# Nanobody design against a cupin from Actinomycetes

The target was a cupin from Actinomycetes, possibly a single domain of the full protein.

Target sequence: MTLAGKNLDTPDQKRSFEHGDMNVVTIAGATIVRAVFNPGWCWSTDIKPAAGTASCQVPHTGIVLSGRFAVRMDDGSETEFGPGDGHVISAGHDAWVVGDEPCVLIDIASAPPDAG

Starting nanobody, numbered sequentially rather than by an antibody scheme: EVQLVESGGGLVQPGGSLRLSCAASGRISSIYAMAWFRQAPGQEREFVAGILLINGTTLYADSVRGRFTNSRDNSKNTLYLQMNSLRAEDTAVYYCAARGDIFLFGSVKPEKYDYWGQGTLVTVSS

Every structure and binding effect described here was predicted by computation, not measured.

## 1. Ile102 to Tyr

Swapping Ile102 to Tyr in CDR3 was predicted to boost binding. Isoleucine had rested against the target's Gln13, Arg15 and Val24. Tyrosine kept the backbone hydrogen bonds to Gln13 and Arg15 and the contact with Val24, while reaching Met22 and Val33. Its ring probably covered this hydrophobic strand surface better, outweighing hydrogen bonds lost elsewhere by the binder's Asn74 and Lys109. This mutant became the working design.

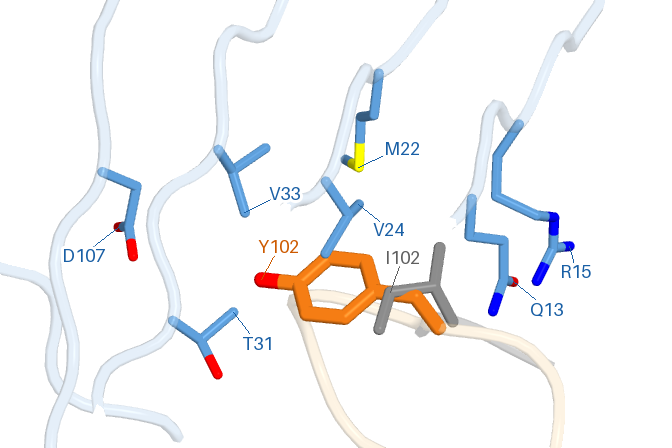
Ile102 to Tyr near the target's Gln13, Arg15, Met22, Val24 and Val33, with the old side chain gray, the new one orange and target residues blue. Each close-up shows one of several predicted models, with close polar atoms joined by dashes; the text counts only contacts that most of the models share.

## 2. Ser107 to Leu

The CDR3 mutant Ser107 to Leu underperformed the working design badly in silico. Serine had hydrogen-bonded to the backbone of the target's Ala50 and lain against Ala51. Leucine has no hydroxyl for that bond and may also have crowded the helix, though the mutant could not be placed reliably on the target. Serine stayed.

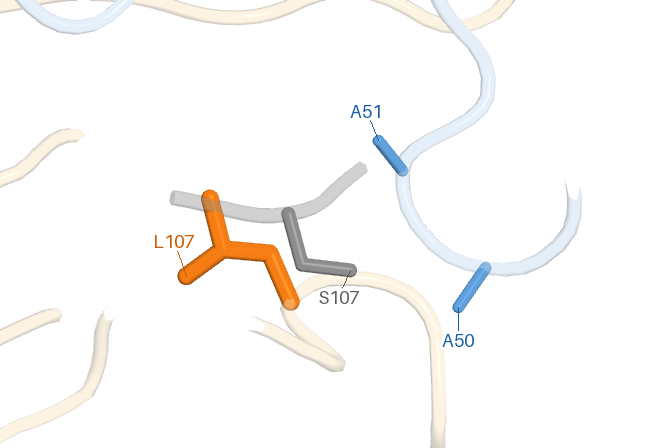
Ser107 to Leu beside the target's Ala50 and Ala51.

## 3. Val108 to Glu

Changing Val108 to Glu, also in CDR3, was predicted to be severely damaging. Valine had shared a backbone hydrogen bond with the target's Ala51 and touched Gly52. The mutant gave no dependable binding geometry. Glutamate could in principle make the same backbone bond, so its charge or length was the likelier problem, and valine was retained.

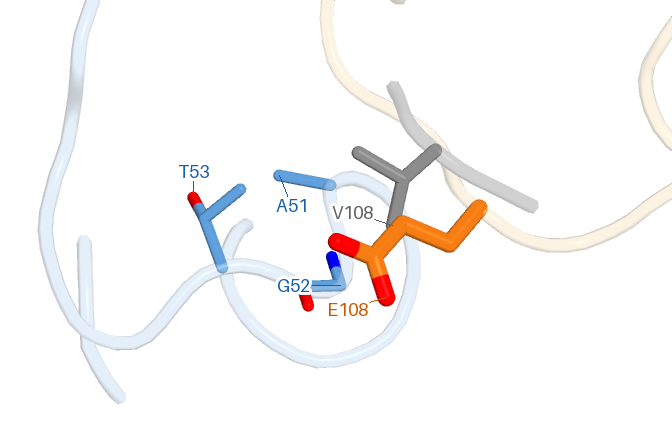
Val108 to Glu, laid onto the earlier design's pose, with the target's Ala51, Gly52 and Thr53.

## 4. Gly56 to Phe

In CDR2, Gly56 to Phe was predicted to be tolerated, with no clear gain. Glycine had only grazed the target's Pro112, whereas the ring lay against both Ala111 and Pro112. Meanwhile, the binder's Phe103 lost contact with target Ala50. Extra contact with this loop apparently brought no net benefit, and the working design was unchanged.

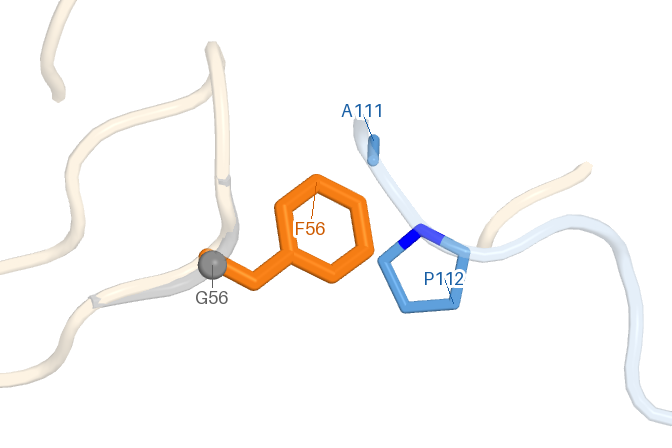
Gly56 to Phe next to the target's Ala111 and Pro112.

## 5. Ser107 to Gly

The Ser107 to Gly mutant ranked worse and was dropped. It lost the hydrogen bond to the backbone of the target's Ala50 and only brushed Ala51. Since both a larger and a smaller residue had fallen short, serine's combination of small size and a hydroxyl seemed to be what suited this helix.

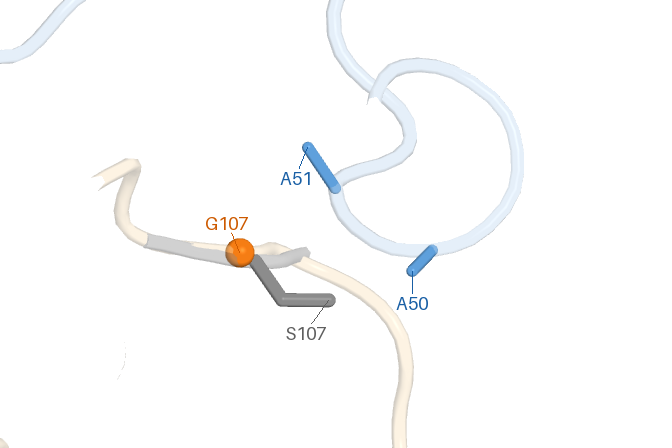
Ser107 to Gly by the target's Ala50 and Ala51.

## 6. Leu59 to Phe

Replacing Leu59 with Phe in CDR2 was predicted to diminish binding sharply. Leucine had leaned on the target's Gln57, but phenylalanine found no consistent partner, and the binder's Phe105 lost contact with target Phe37. A rigid ring may have fitted poorly here, although these modest changes did not fully explain so large a drop. Leucine was kept.

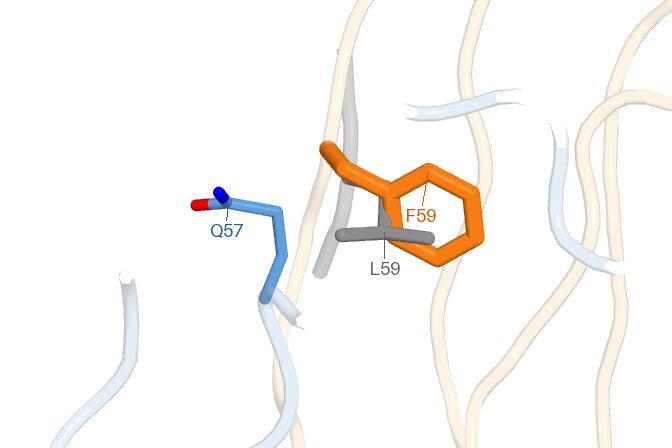
Leu59 to Phe near the target's Gln57.

## 7. Asp101 to Leu

The CDR3 swap Asp101 to Leu ranked far worse and was discarded. Aspartate had sat against the target's Arg15, while the leucine mutant yielded no trustworthy complex. A purely hydrophobic side chain was probably a poor neighbor for the charged arginine, or it may have altered the shape of the loop.

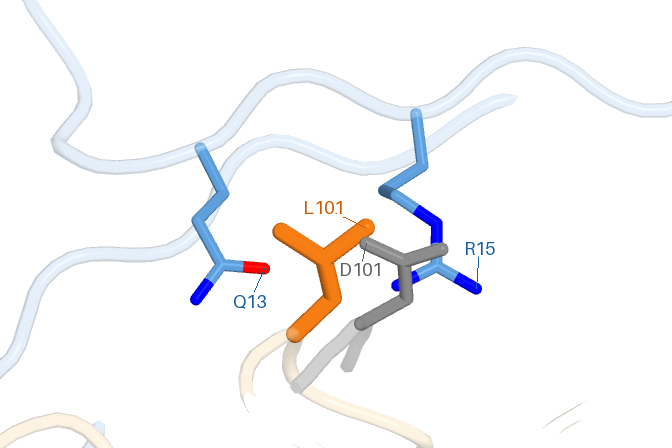
Asp101 to Leu with the target's Gln13 and Arg15.

## 8. Asp101 to His

Asp101 to His performed about as well as the working design in silico. Histidine lay against the target's Arg15 just as aspartate had. This suggested that the position needed polarity more than a negative charge. The swap was not adopted.

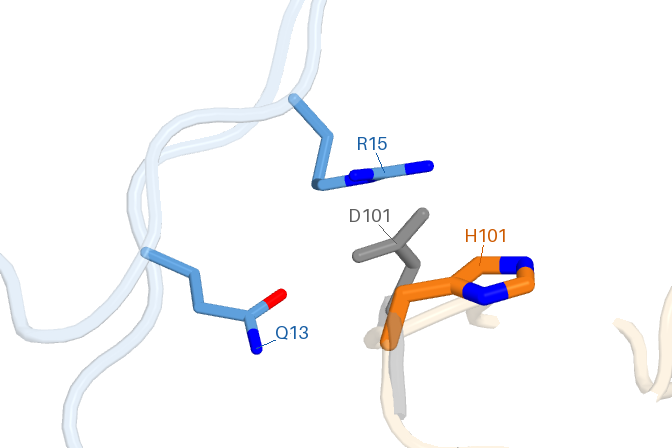
Asp101 to His alongside the target's Gln13 and Arg15.

## 9. Phe105 to Pro

Changing Phe105 to Pro in CDR3 was predicted to be highly damaging. Phenylalanine had occupied a pocket lined by the target's Met22, Phe37, Trp41, Trp43, Ile47, Cys56 and His60. With proline, the binder's placement was uncertain. Proline restricts the backbone and lacks an amide hydrogen, so it may have distorted the loop. The working design stood.

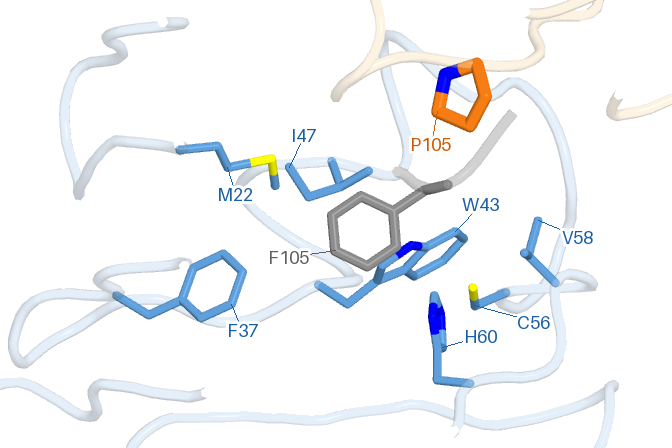
Phe105 to Pro, laid onto the earlier design's pose, among the target's Met22, Phe37, Trp43, Ile47, Cys56, Val58 and His60.

## 10. Gly106 to Asp

With Gly106 swapped to Asp in CDR3, the design underperformed by a wide margin in silico. Glycine had made only glancing contact with the target's Ala51 and Val58, and the mutant had no reliable modelled arrangement. A carboxylate beside these nonpolar residues would plausibly lose water without gaining a partner. Glycine remained.

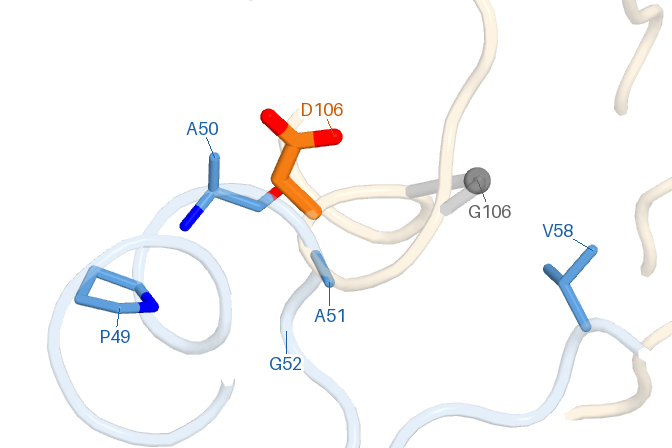
Gly106 to Asp, laid onto the earlier design's pose, with the target's Pro49 to Gly52 and Val58.

## 11. Arg99 to Gly

The CDR3 swap Arg99 to Gly was predicted to diminish binding. It removed a positive charge near the target's Arg15, and glycine made no lasting contact. The binder's Phe103 traded target Ile47 for Lys14, Arg15 and Met22, its Tyr102 left Met22, and its Ile54 lost a backbone hydrogen bond to Ala111. Arginine may have supported the loop enough to outweigh any repulsion, and it was retained.

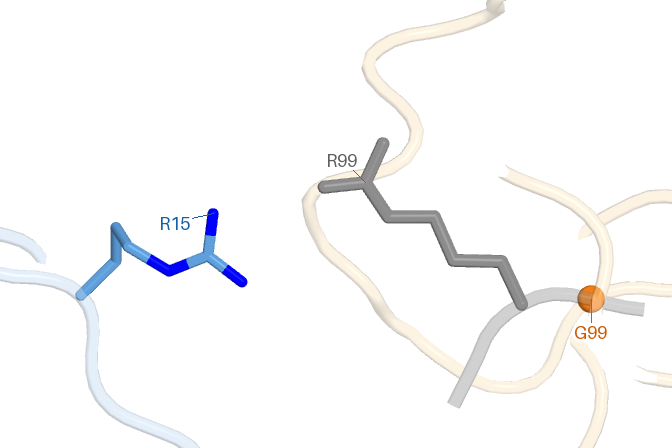
Arg99 to Gly near the target's Arg15.

## 12. Tyr102 to Leu

Tyr102 to Leu ranked worse than the working design. Leucine held on to the target's Val24 and the backbone hydrogen bond to Gln13, but lost Met22, Val33 and the bond to Arg15. Like isoleucine, it seemed too short to span the hydrophobic patch, so tyrosine stayed.

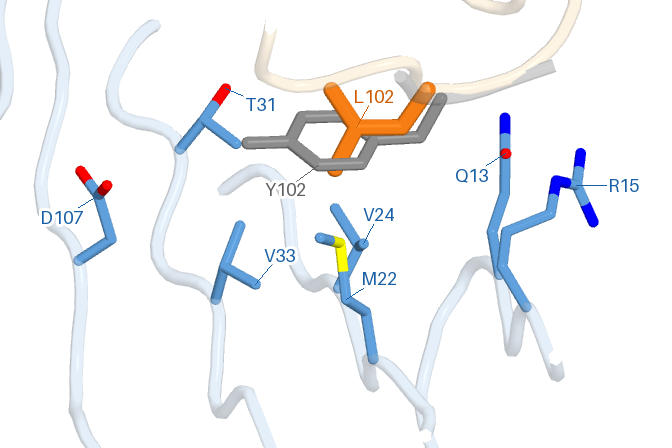
Tyr102 to Leu by the target's Gln13, Arg15, Met22, Val24 and Val33.

## 13. Asp101 to Glu

Lengthening Asp101 to Glu was predicted to be neutral. Glutamate kept the contact with the target's Arg15 and added a salt bridge to it. Such bridges often contribute little when exposed to water, and the result agreed with polarity mattering more than charge here. Aspartate was left in place.

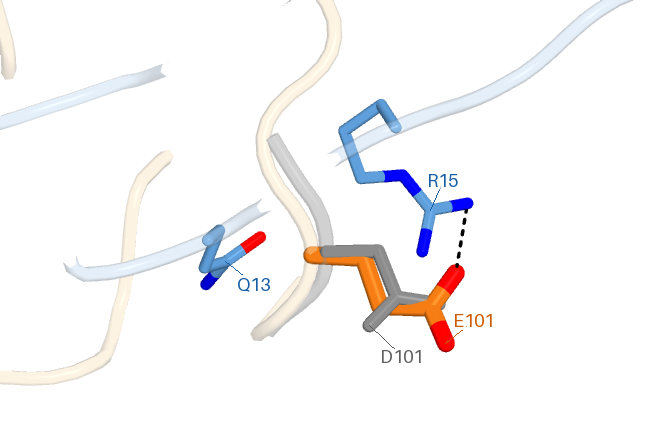
Asp101 to Glu with the target's Gln13 and Arg15.

## 14. Gly106 to Trp

The Gly106 to Trp mutant ranked about level with the working design and was not carried forward. Tryptophan settled against the target's Val58, which glycine had hardly reached. The binder's Tyr32 and Lys109 gained hydrogen bonds, while its Ile54, Phe103 and Phe105 gave up nonpolar contacts. The room for so large a residue suggested that aspartate's problem had been charge rather than bulk.

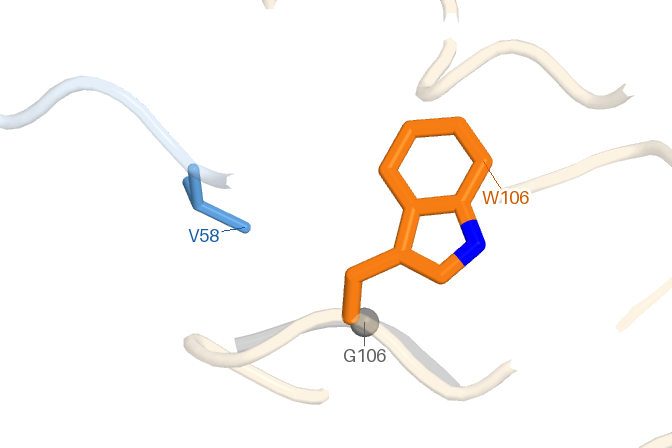
Gly106 to Trp beside the target's Val58.

## 15. Lys112 to Phe

Swapping Lys112 to Phe in CDR3 was predicted to be tolerated without advantage. Both side chains touched the target's Ala50, and the binder's Lys109 regained its hydrogen bond to the backbone of target Pro49. Either lysine's hydrocarbon stem or a ring could apparently supply the contact with alanine. The working design kept lysine.

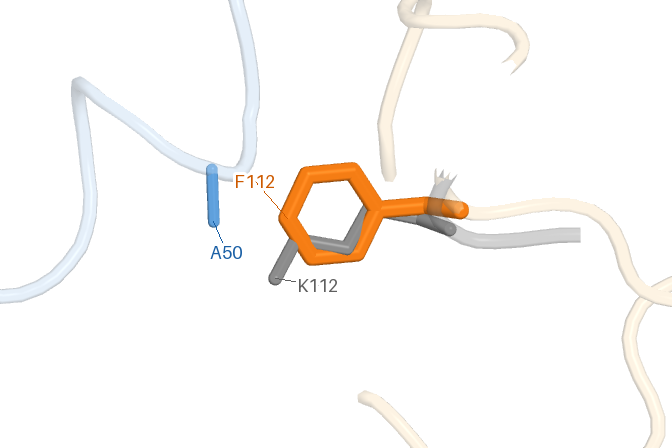
Lys112 to Phe next to the target's Ala50.

## 16. Tyr32 to Phe

In CDR1, Tyr32 to Phe left predicted binding essentially unchanged. Tyrosine had skimmed the target's Gln13, Val24 and Thr26. Phenylalanine made firmer contact with Gln13, and the binder's Asn74 recovered a backbone hydrogen bond to target Asp114. The hydroxyl appeared dispensable, but the swap was not kept.

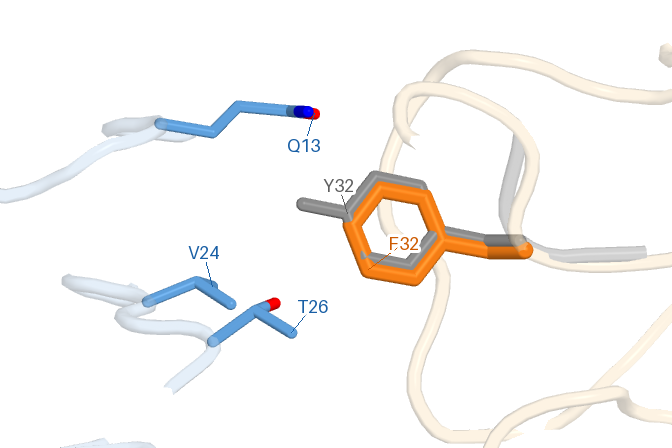
Tyr32 to Phe near the target's Gln13, Val24 and Thr26.

## 17. Leu52 to Gly

The CDR2 mutant Leu52 to Gly matched the working design in silico. Leucine's contact with the target's Val58 disappeared, and the binder's Tyr102 and Phe105 both lost target Met22, while its Tyr32 gained a hydrogen bond to target Thr26. Either the leucine contributed little or the adjustments compensated. It remained in the working design.

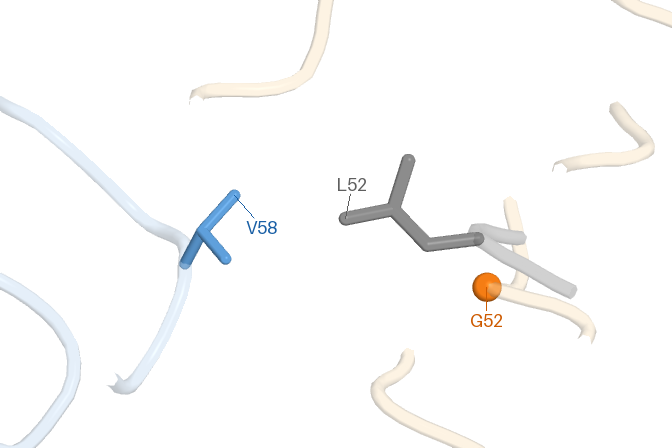
Leu52 to Gly by the target's Val58.

## 18. Phe105 to Leu

Phe105 to Leu was predicted to be strongly advantageous. Leucine gave up phenylalanine's pocket contacts and rested on the target's Val58 instead. The binder's Phe103 left target Ala50 and gained Arg15 and Phe17, its Leu104 left Met22 and His60, and its Asn74 regained a backbone hydrogen bond to Asp114.

Lost pocket contacts could not themselves explain the gain. Possibly the buried ring had strained the loop, and leucine allowed a better overall fit that proline's constrained backbone did not. This mutant became the working design.

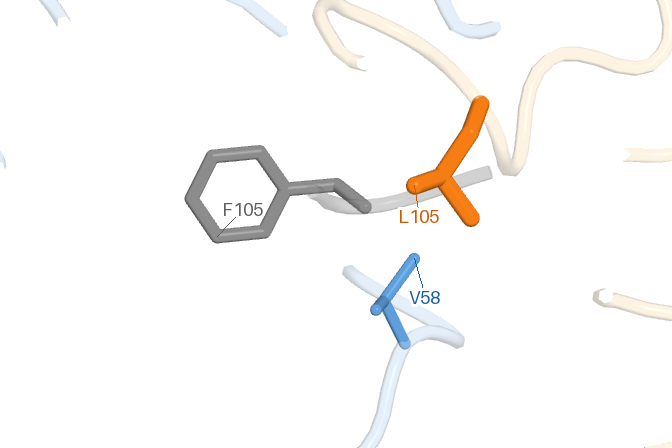
Phe105 to Leu with the target's Val58, the old binder laid onto the new pose.

## The final design and what the target favored

The best design carried Ile102 to Tyr and Phe105 to Leu. It ranked far better than the starting nanobody, and its interface was predicted with confidence.

Final sequence: EVQLVESGGGLVQPGGSLRLSCAASGRISSIYAMAWFRQAPGQEREFVAGILLINGTTLYADSVRGRFTNSRDNSKNTLYLQMNSLRAEDTAVYYCAARGDYFLLGSVKPEKYDYWGQGTLVTVSS

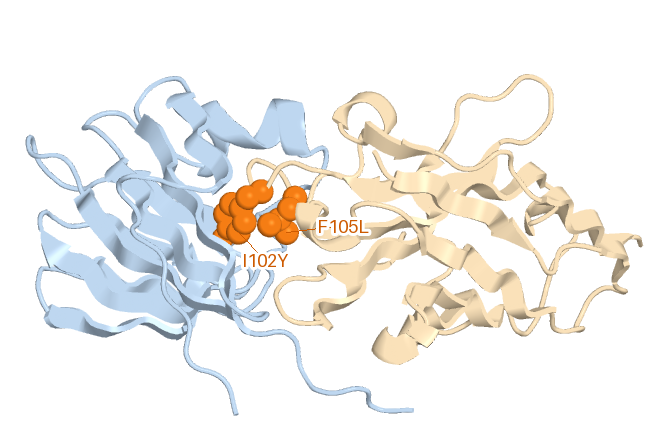
The whole final complex, with the target pale blue, the binder pale orange and the side chains that differ from the start as orange spheres.

The predictions favored an interface carried mainly by CDR3. Binder position 102 did best with tyrosine, whose ring finally covered the target's Met22, Val24, Thr31 and Val33. Position 105 did best with leucine against target Val58, even though phenylalanine had made more extensive contact. Position 101 accepted aspartate, glutamate or histidine beside target Arg15. Along the target's Ala50 and Ala51, the models favored serine at 107 for hydrogen bonding and valine over glutamate at 108. They also favored keeping Arg99 and, in CDR2, Leu59 against target Gln57.

The binder's Ile54, Asn74 and Phe103 also made close contacts, but were never varied. The swaps tried at binder positions 32, 52, 56 and 112 made little predicted difference, as did tryptophan at 106.

The predictions argued against acidic side chains at binder positions 106 and 108, proline at 105, phenylalanine at 59, leucine at 101, 102 or 107, and glycine at 99 or 107.